# Side-chain requirements of an antibody Fv against the toxin RelG

The surface of the bacterial toxin RelG covered by this antibody Fv comprised an N-terminal strand, the helices that follow it and a nearby acidic patch. It mixed exposed hydrophobic side chains with lysines and arginines.

RelG sequence: MAWRAELSPRALKQLSKLDKPTARRIIDYLRETASGEDPRSRGKGLTGNLAGLWRYRVGNYRIIASIEDDELLILAINIDHRSRIYR

Starting Fv: VH: QVQLQQSGPRLVRPSQTLSLTCAISGDSLNKRRVSWSWIRQSPSRGLEWLGRTYAGYRRTDDYAVSVKSRITVNPDTSRNQFTLQLNSVTPEDTALYYCARGYGSDLTIHQVFDYWGQGTLVTVSS VL: QSALTQPASVSGSPGQSITISCTGTSSDFDFYNSVSWYQQHPDKAPKVLLYEVSKRASGVSSRFSGSKSGNTASLTISGLQAEDQADYHCSSDENLIINVFGGGTKLTVL

This is the structural model for those sequences.
Amino acid sequence: MAWRAELSPRALKQLSKLDKPTARRIIDYLRETASGEDPRSRGKGLTGNLAGLWRYRVGNYRIIASIEDDELLILAINIDHRSRIYR
Amino acid sequence: QVQLQQSGPRLVRPSQTLSLTCAISGDSLNKRRVSWSWIRQSPSRGLEWLGRTYAGYRRTDDYAVSVKSRITVNPDTSRNQFTLQLNSVTPEDTALYYCARGYGSDLTIHQVFDYWGQGTLVTVSS
Amino acid sequence: QSALTQPASVSGSPGQSITISCTGTSSDFDFYNSVSWYQQHPDKAPKVLLYEVSKRASGVSSRFSGSKSGNTASLTISGLQAEDQADYHCSSDENLIINVFGGGTKLTVL
Repeated sequence: MAWRAELSPRALKQLSKLDKPTARRIIDYLRETASGEDPRSRGKGLTGNLAGLWRYRVGNYRIIASIEDDELLILAINIDHRSRIYR
Repeated sequence: QVQLQQSGPRLVRPSQTLSLTCAISGDSLNKRRVSWSWIRQSPSRGLEWLGRTYAGYRRTDDYAVSVKSRITVNPDTSRNQFTLQLNSVTPEDTALYYCARGYGSDLTIHQVFDYWGQGTLVTVSS
Repeated sequence: QSALTQPASVSGSPGQSITISCTGTSSDFDFYNSVSWYQQHPDKAPKVLLYEVSKRASGVSSRFSGSKSGNTASLTISGLQAEDQADYHCSSDENLIINVFGGGTKLTVL
């Protein structure tokens, strides 16, 4: 099985605004996750109003993803900086 | 089979607005993970990507720096088409204009233009 | 000047292999595998040949191959044929969201 990782237009814009080393670490993380057999072997399933989505963490950033089993696709839909103000 | 059919005027005067339409058949404008772009070609600058819209996502249009202040790409899902609007044209905007569908490659959504319109040669002249 | 540099022209004889280079100046060009190649015959729209550096689009002959090393991507056409005479364009991204094209290379088959 071969998984792919992609970025939604929103996540891509968020990534494009980060400093280059941070953006590259997030990209490397997603590539590594897609190269494995199980994209859910890392991260955590979300509940509540985000039920069905998955979360990964890279440094101070959280990546919200939709794992599309039918297409073997990890779709990153949001990339946020963790903030003490932001709950 | 996906086809992109272009329409619009071939002559536009300086300072006017260039408007072109790209009608899509065999695909849906609001399809997820695809983008819809305008690309132009001239002897002096070669191929030049101008901008894109993601009709399936809100507020995600991207534009080239060189035209960012003058360009709008508008989706019209009810007609399954999208338009280019380029304001305040000059003779340097004379080019062959293409619309194209972009689809995602590894970790980017809009790197690959797999379907192109037939091209519309637009001359900007007094 | 284009963000991606290609030679203006290359030529080869039928049966030979030729290589067209595409050089970026950004460290992002080296890191990302966001390189595509397009073939364009006279009076026709471009047609995608390769994407993600080396993957062939549907229906594209295995005579077309691609690679990237450092800041230079290469398109190689083996077993050159008359119908390969066309313009060839590389494409990539700047800052992840801005598509850019090379200046194009005219291939002449002698």

All structures and outcomes here came from computational prediction, and no affinity was measured. Numbering is sequential along each chain; Fv residues are marked VH or VL, and unmarked residues belong to RelG. Each trial was built on and compared with the baseline, the best design up to that point.

## Trial 1

Changing VH Thr60 to Val and VH Asp106 to Gly improved predicted binding. In CDR-H2, the valine kept threonine's contact with Pro9 and also reached Arg10. In CDR-H3, the glycine gave up a salt bridge to Arg31. Added packing or backbone freedom may have outweighed that loss, and both edits were kept.

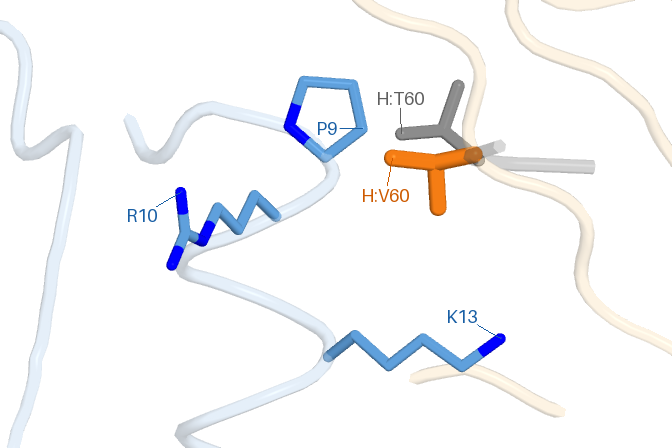
VH Thr60 to Val beside Pro9, Arg10 and Lys13, with the old side chain gray, the new one orange and RelG residues blue. Dashes in these pictures mark polar contacts in a single prediction; some don't hold up in repeat predictions, and the text doesn't count them.

## Trial 2

With VH Tyr54 to Trp and VL Asp93 to Thr, the modelled interface improved. The larger ring lay against Pro9 as tyrosine had, while VL position 93 made no lasting contact in either form. The contacts did not explain the gain. Both edits entered the baseline.

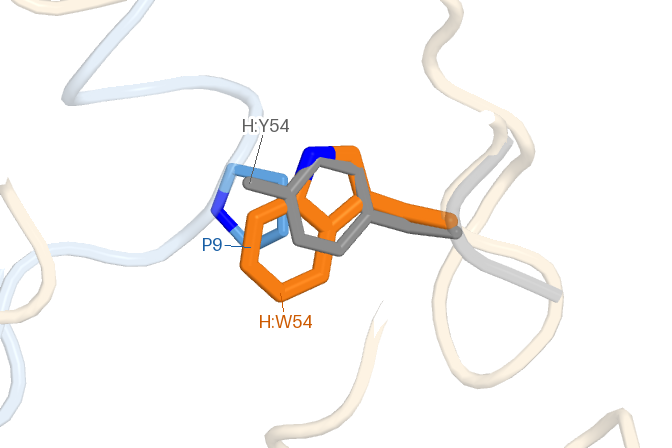
VH Tyr54 to Trp beside Pro9.

## Trial 3

VH Ala55 to Leu and VH Gly104 to Arg greatly reduced predicted binding and were discarded. The arginine added a hydrogen bond from CDR-H3 to the Leu7 backbone, and the leucine, like alanine, stayed off RelG. VL Asn95 lost a hydrogen bond to Lys20, which hardly accounted for so large a decline.

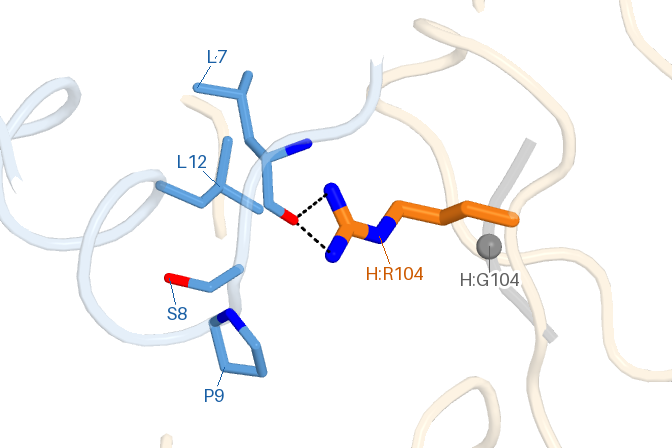
VH Gly104 to Arg near Leu7, Ser8, Pro9 and Leu12.

## Trial 4

VH Thr108 to Arg and VL Leu96 to Ile left predicted binding essentially unchanged. The arginine preserved a hydrogen bond to the Leu7 backbone and formed a salt bridge with Glu6, and both new side chains reached Leu12. Losses elsewhere, including the contact of VH Leu107 with Glu6, may have offset this. The baseline stood.

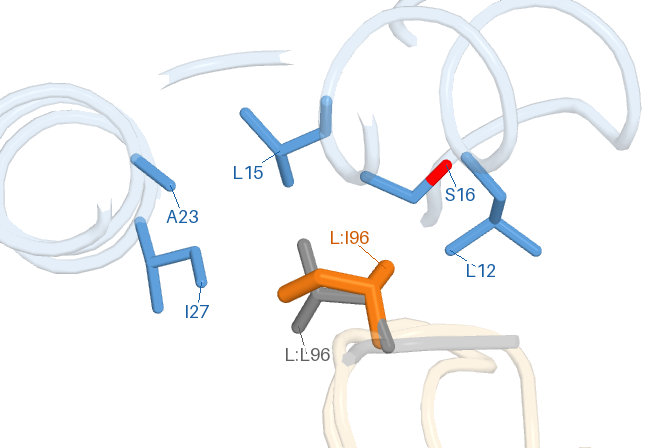
VL Leu96 to Ile beside Leu12, Leu15 and Ser16.

## Trial 5

After VH Trp54 to Tyr and VL Tyr32 to Asp, the modelled interaction got weaker. Either ring at VH position 54 covered Pro9, but the short, charged aspartate lost tyrosine's packing against Ile27. Nearby in CDR-L1, polar links to Lys20 and Arg24 also disappeared. Neither edit was retained.

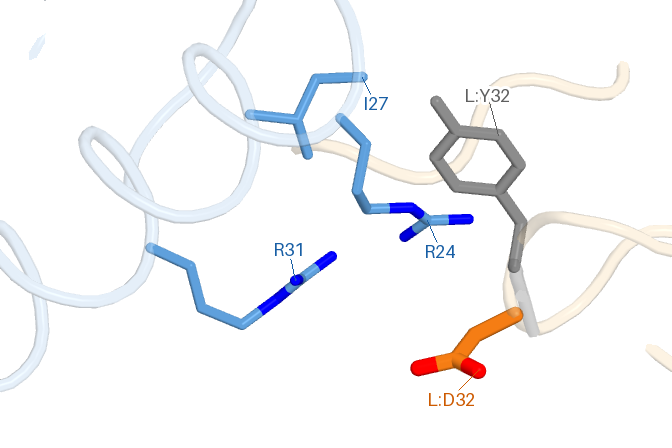
VL Tyr32 to Asp near Arg24, Ile27 and Arg31.

## Trial 6

VH Arg32 to Asn was paired with VL Tyr32 to Trp, and the modelled interface deteriorated. Tryptophan extended the Ile27 contact to Ala23 and Arg24, but asparagine forfeited the salt bridge to Glu68, and VL Asp28 lost its bridge to Arg24. The broader packing apparently could not replace these charge pairs, and the edits were dropped.

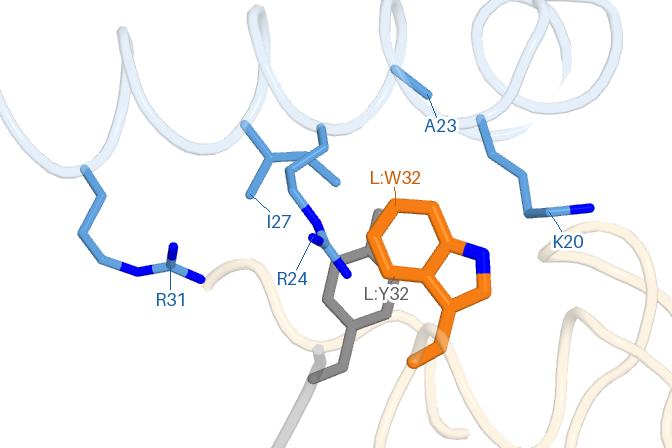
VL Tyr32 to Trp beside Ala23, Arg24 and Ile27.

## Trial 7

VH Arg33 to Gly with VH Val60 to Leu reduced predicted binding. Leucine reached Lys13 as well as Pro9. Glycine removed a positive charge near Arg4, but also a salt bridge to Glu6 that may have mattered more. The baseline was left as it was.

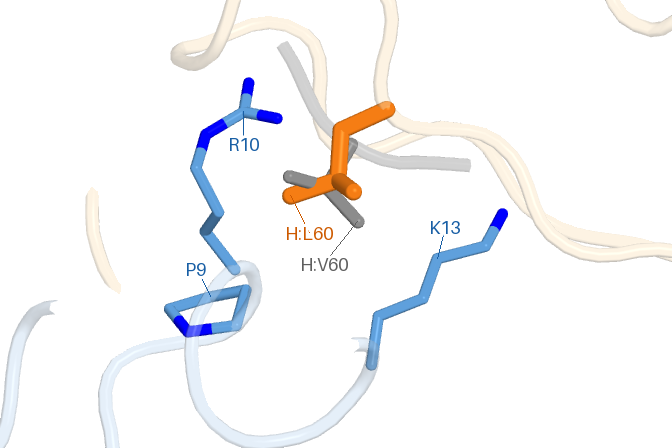
VH Val60 to Leu near Pro9, Arg10 and Lys13.

## Trial 8

Together, VH Trp54 to Tyr, VH Val60 to Asp and VL Thr93 to Ser weakened the modelled interaction and were set aside. Tyrosine still met Pro9, aspartate lay against Pro9 and Arg10, and serine remained out of contact. A carboxylate beside proline, with no compensating salt bridge, was one plausible cost.

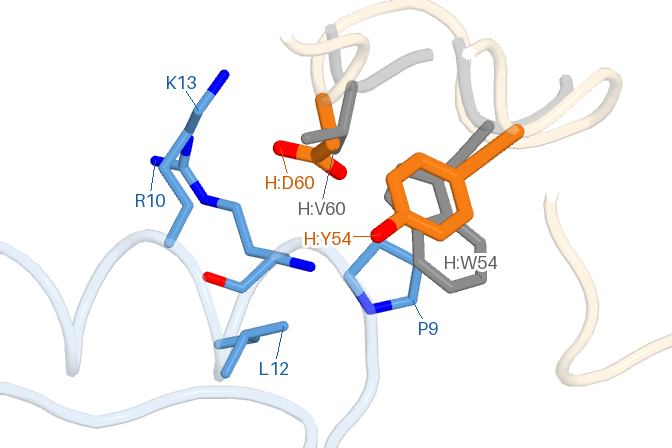
VH Val60 to Asp and VH Trp54 to Tyr around Pro9 and Arg10.

## Trial 9

VH Leu29 to Ile, VH Gly104 to Arg and VL Asp30 to Gly improved predicted binding and were all adopted. Only the arginine touched RelG, hydrogen bonding to the Leu7 backbone and resting against Leu12 where glycine had offered nothing. VH Gly106 also gained a main-chain hydrogen bond with Leu7. The same arginine had appeared in trial 3, so its companions mattered, and VH Leu55 was the likelier culprit there.

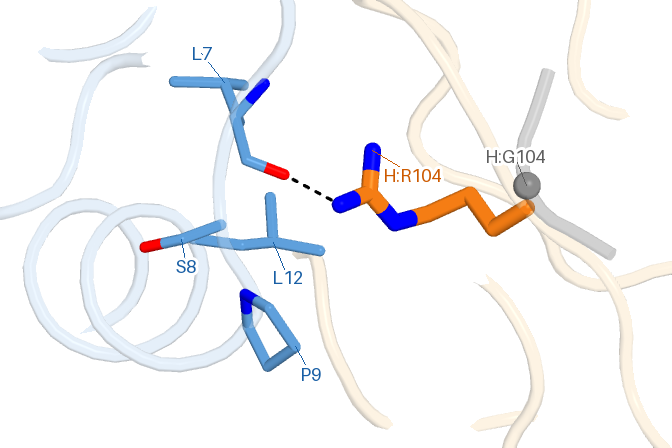
VH Gly104 to Arg with Leu7, Ser8, Pro9 and Leu12.

## Trial 10

With VH Arg58 to Trp and VL Asp28 to Tyr, the modelled interface deteriorated. Tryptophan found new contacts with Arg10 and Ile77. Tyrosine stayed against Lys20 but, being neutral, lost the salt bridges to Lys20 and Arg24, perhaps the greater effect on this basic helix. Neither was kept.

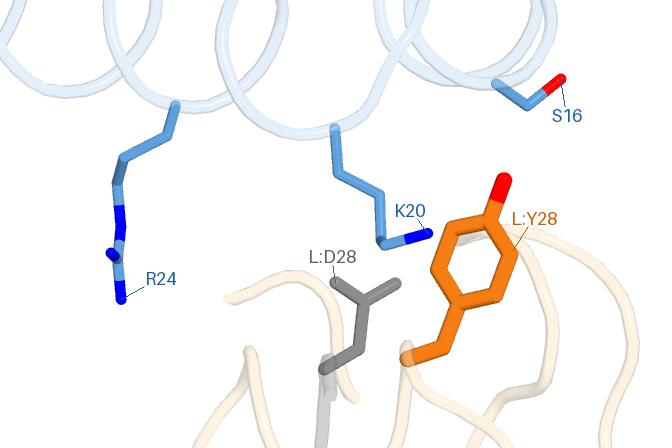
VL Asp28 to Tyr near Ser16, Lys20 and Arg24.

## Trial 11

VH Trp54 to Tyr and VL Leu96 to Phe made the modelled interaction stronger. Tyrosine maintained the Pro9 contact, while phenylalanine in CDR-L3 kept Leu12, Leu15 and Ser16 and added Ala23, probably filling this largely nonpolar patch more fully. VL Tyr32 gained hydrogen bonds to RelG's Asp28 and Arg31, although other CDR-L1 links to Arg24 were lost. This design became the baseline.

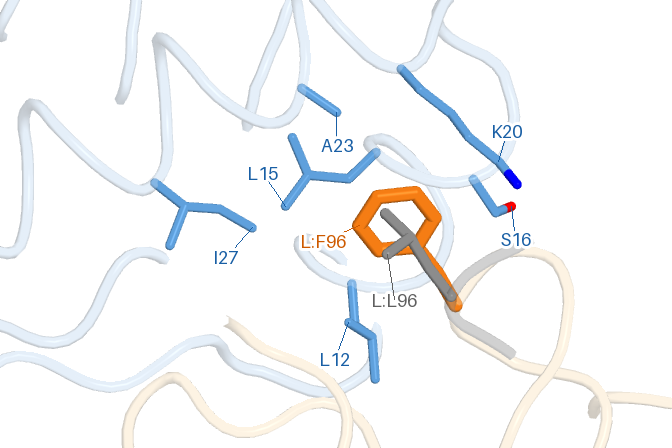
VL Leu96 to Phe among Leu12, Leu15, Ser16 and Ala23.

## Trial 12

Following VH Leu107 to Ile and VL Tyr32 to Lys, predicted binding was sharply reduced. Isoleucine, which branches closer to the backbone, held Ala5, Leu7 and Leu30 but lost Glu6, Ile27 and Arg31. Lysine exchanged tyrosine's packing and hydrogen bonds for a presumably repulsive position near Arg24. Either could have been responsible, and both were rejected.

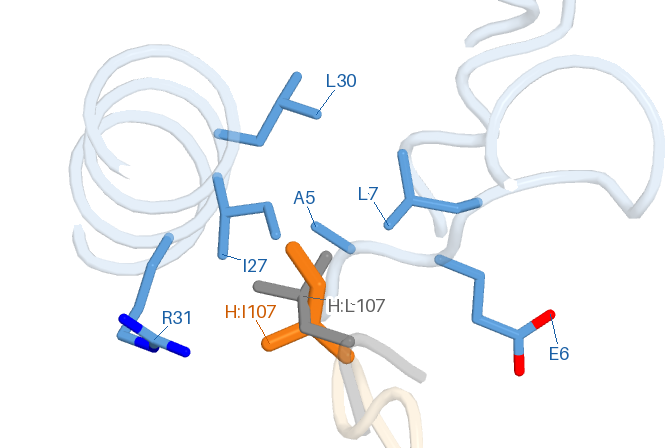
VH Leu107 to Ile among Ala5, Leu7, Ile27, Leu30 and Arg31.

## Trial 13

VH Gly106 to Asp, VH Ile109 to Leu and VL Ser27 to Glu made the modelled interaction much weaker and were not retained. Aspartate only grazed the strand, losing glycine's backbone hydrogen bonds to Glu6 and Leu7. Leucine met Ile27 in place of Leu12, and glutamate traded a Lys20 contact for a salt bridge to Arg24. Loosening of CDR-H3 from the strand was a plausible cause.

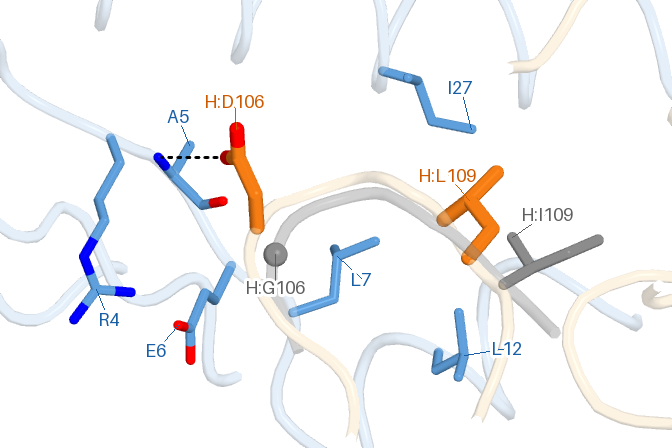
VH Gly106 to Asp and VH Ile109 to Leu near Glu6, Leu7, Leu12 and Ile27.

## Trial 14

When VH Tyr57 to Ile accompanied VL Phe96 to His, the modelled interface deteriorated markedly. Isoleucine lost the Pro9 contact. The smaller, more polar histidine kept Leu15 and Ser16 but released Leu12 and Ala23, suggesting a poorer match to that patch. The baseline stood.

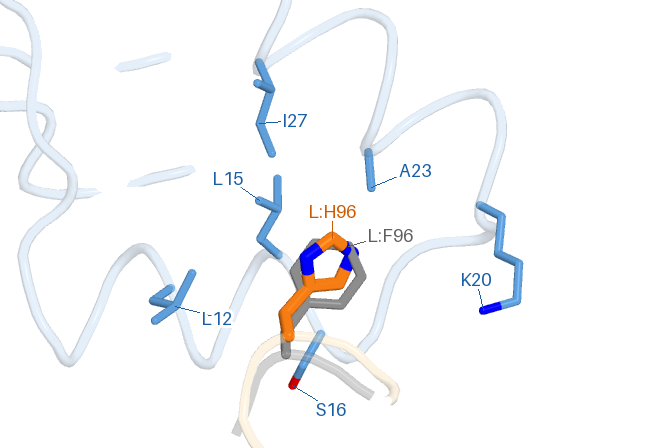
VL Phe96 to His near Leu12, Leu15, Ser16 and Ala23.

## Trial 15

VH Asp61 to Ile and VH Arg104 to Ala greatly reduced predicted binding and were dropped. The backbone hydrogen bond from VH position 61 to Lys13 survived. Alanine, however, reached neither Leu7 nor Leu12, and VH Gly106 lost its main-chain pairing with Leu7. The long arginine may therefore have helped to seat the loop.

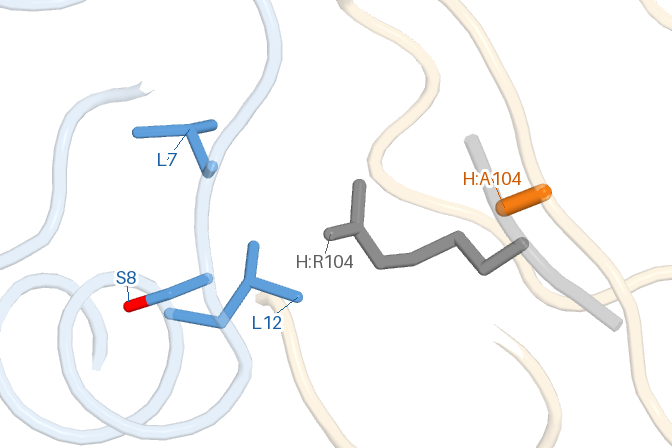
VH Arg104 to Ala near Leu7, Ser8 and Leu12.

## Trial 16

With VH Tyr57 to Val and VH Ser105 to Lys, predicted binding was about unchanged, and neither was adopted. Valine gave up Pro9, while lysine, like serine, merely brushed Glu6. The ring at VH position 57 thus seemed dispensable, which pointed to VL His96 as the main liability in trial 14.

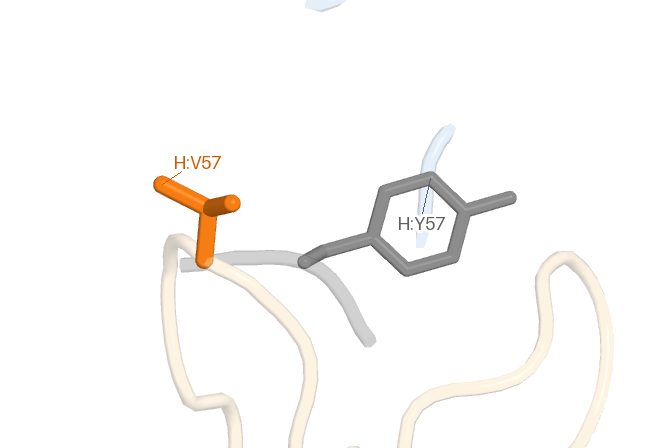
VH Tyr57 to Val, with the old binder overlaid on the new pose and no RelG residue near enough to draw.

## Trial 17

VH Tyr57 to Phe, VH Ile109 to Phe and VL Phe31 to Asp left the modelled interaction far weaker. VH Phe57 lost Pro9, whereas VH Phe109 still met Leu12. Aspartate replaced aromatic packing against Arg24 with a backbone hydrogen bond, and VH Leu107 came away from Ile27. Poorer packing along this helix may have contributed. None of the edits was kept.

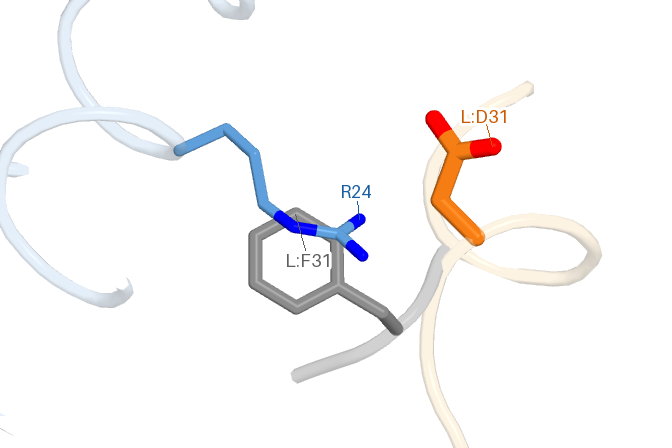
VL Phe31 to Asp beside Arg24, with the old binder overlaid on the new pose.

## Trial 18

After VH Arg104 to Trp and VL Phe31 to His, the modelled interface deteriorated severely, and both were discarded. Histidine still lay against Arg24, but tryptophan met Pro9 instead of Leu7 and Leu12. VH Gly106 lost its hydrogen bonds to the strand, again suggesting a supporting role for the arginine, and VH Arg32 lost its bridge to Glu68.

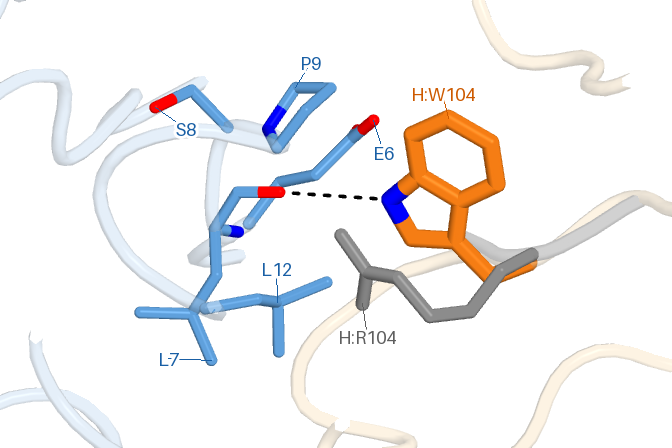
VH Arg104 to Trp near Glu6, Leu7, Pro9 and Leu12.

## The final design and what RelG favored

The best design was that of trial 11, with a confidently modelled interface and predicted binding greatly improved over the start. It carried VH Ile29, VH Val60, VH Arg104, VH Gly106, VL Gly30, VL Thr93 and VL Phe96, with VH position 54 back at tyrosine.

Final Fv: VH: QVQLQQSGPRLVRPSQTLSLTCAISGDSINKRRVSWSWIRQSPSRGLEWLGRTYAGYRRVDDYAVSVKSRITVNPDTSRNQFTLQLNSVTPEDTALYYCARGYRSGLTIHQVFDYWGQGTLVTVSS VL: QSALTQPASVSGSPGQSITISCTGTSSDFGFYNSVSWYQQHPDKAPKVLLYEVSKRASGVSSRFSGSKSGNTASLTISGLQAEDQADYHCSSTENFIINVFGGGTKLTVL

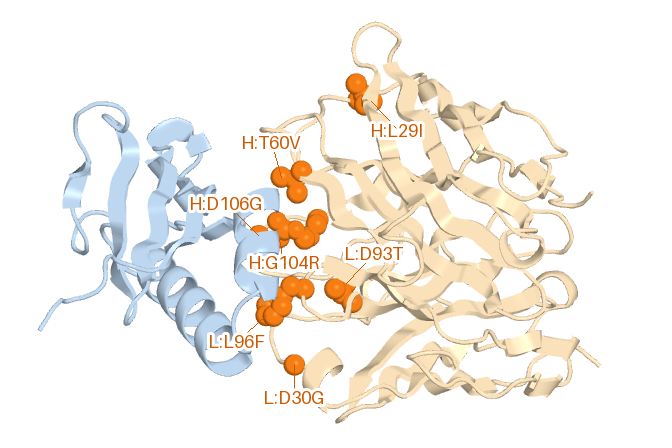
The final complex, with RelG pale blue, the Fv pale orange and side chains that differ from the start as orange spheres.

Because edits always came in groups, preferences at single positions remained inferences. The predictions favored a CDR-H3 fitted closely to the N-terminal strand, with the long VH Arg104 and the minimal VH Gly106 hydrogen bonded to the Leu7 backbone. Aliphatic side chains completed the fit, VH Leu107 spanning strand and helix and VH Ile109 covering Leu12.

On the helices, the predictions favored aromatic rings: VL Phe96 between Leu12 and Ala23, VL Phe31 against Arg24, and VL Tyr32 on Ile27 with hydrogen bonds to Asp28 and Arg31. Pro9 suited a small nonpolar VH Val60 and either tyrosine or tryptophan at VH position 54, while VH Arg32 and VH Arg33 complemented Glu6, Glu68 and Glu71. The changes to avoid were those accompanying reduced predicted binding: removing these arginines or the acidic VL Asp28, disturbing the backbone pairing of CDR-H3, and replacing the VL aromatics with charged or smaller polar side chains.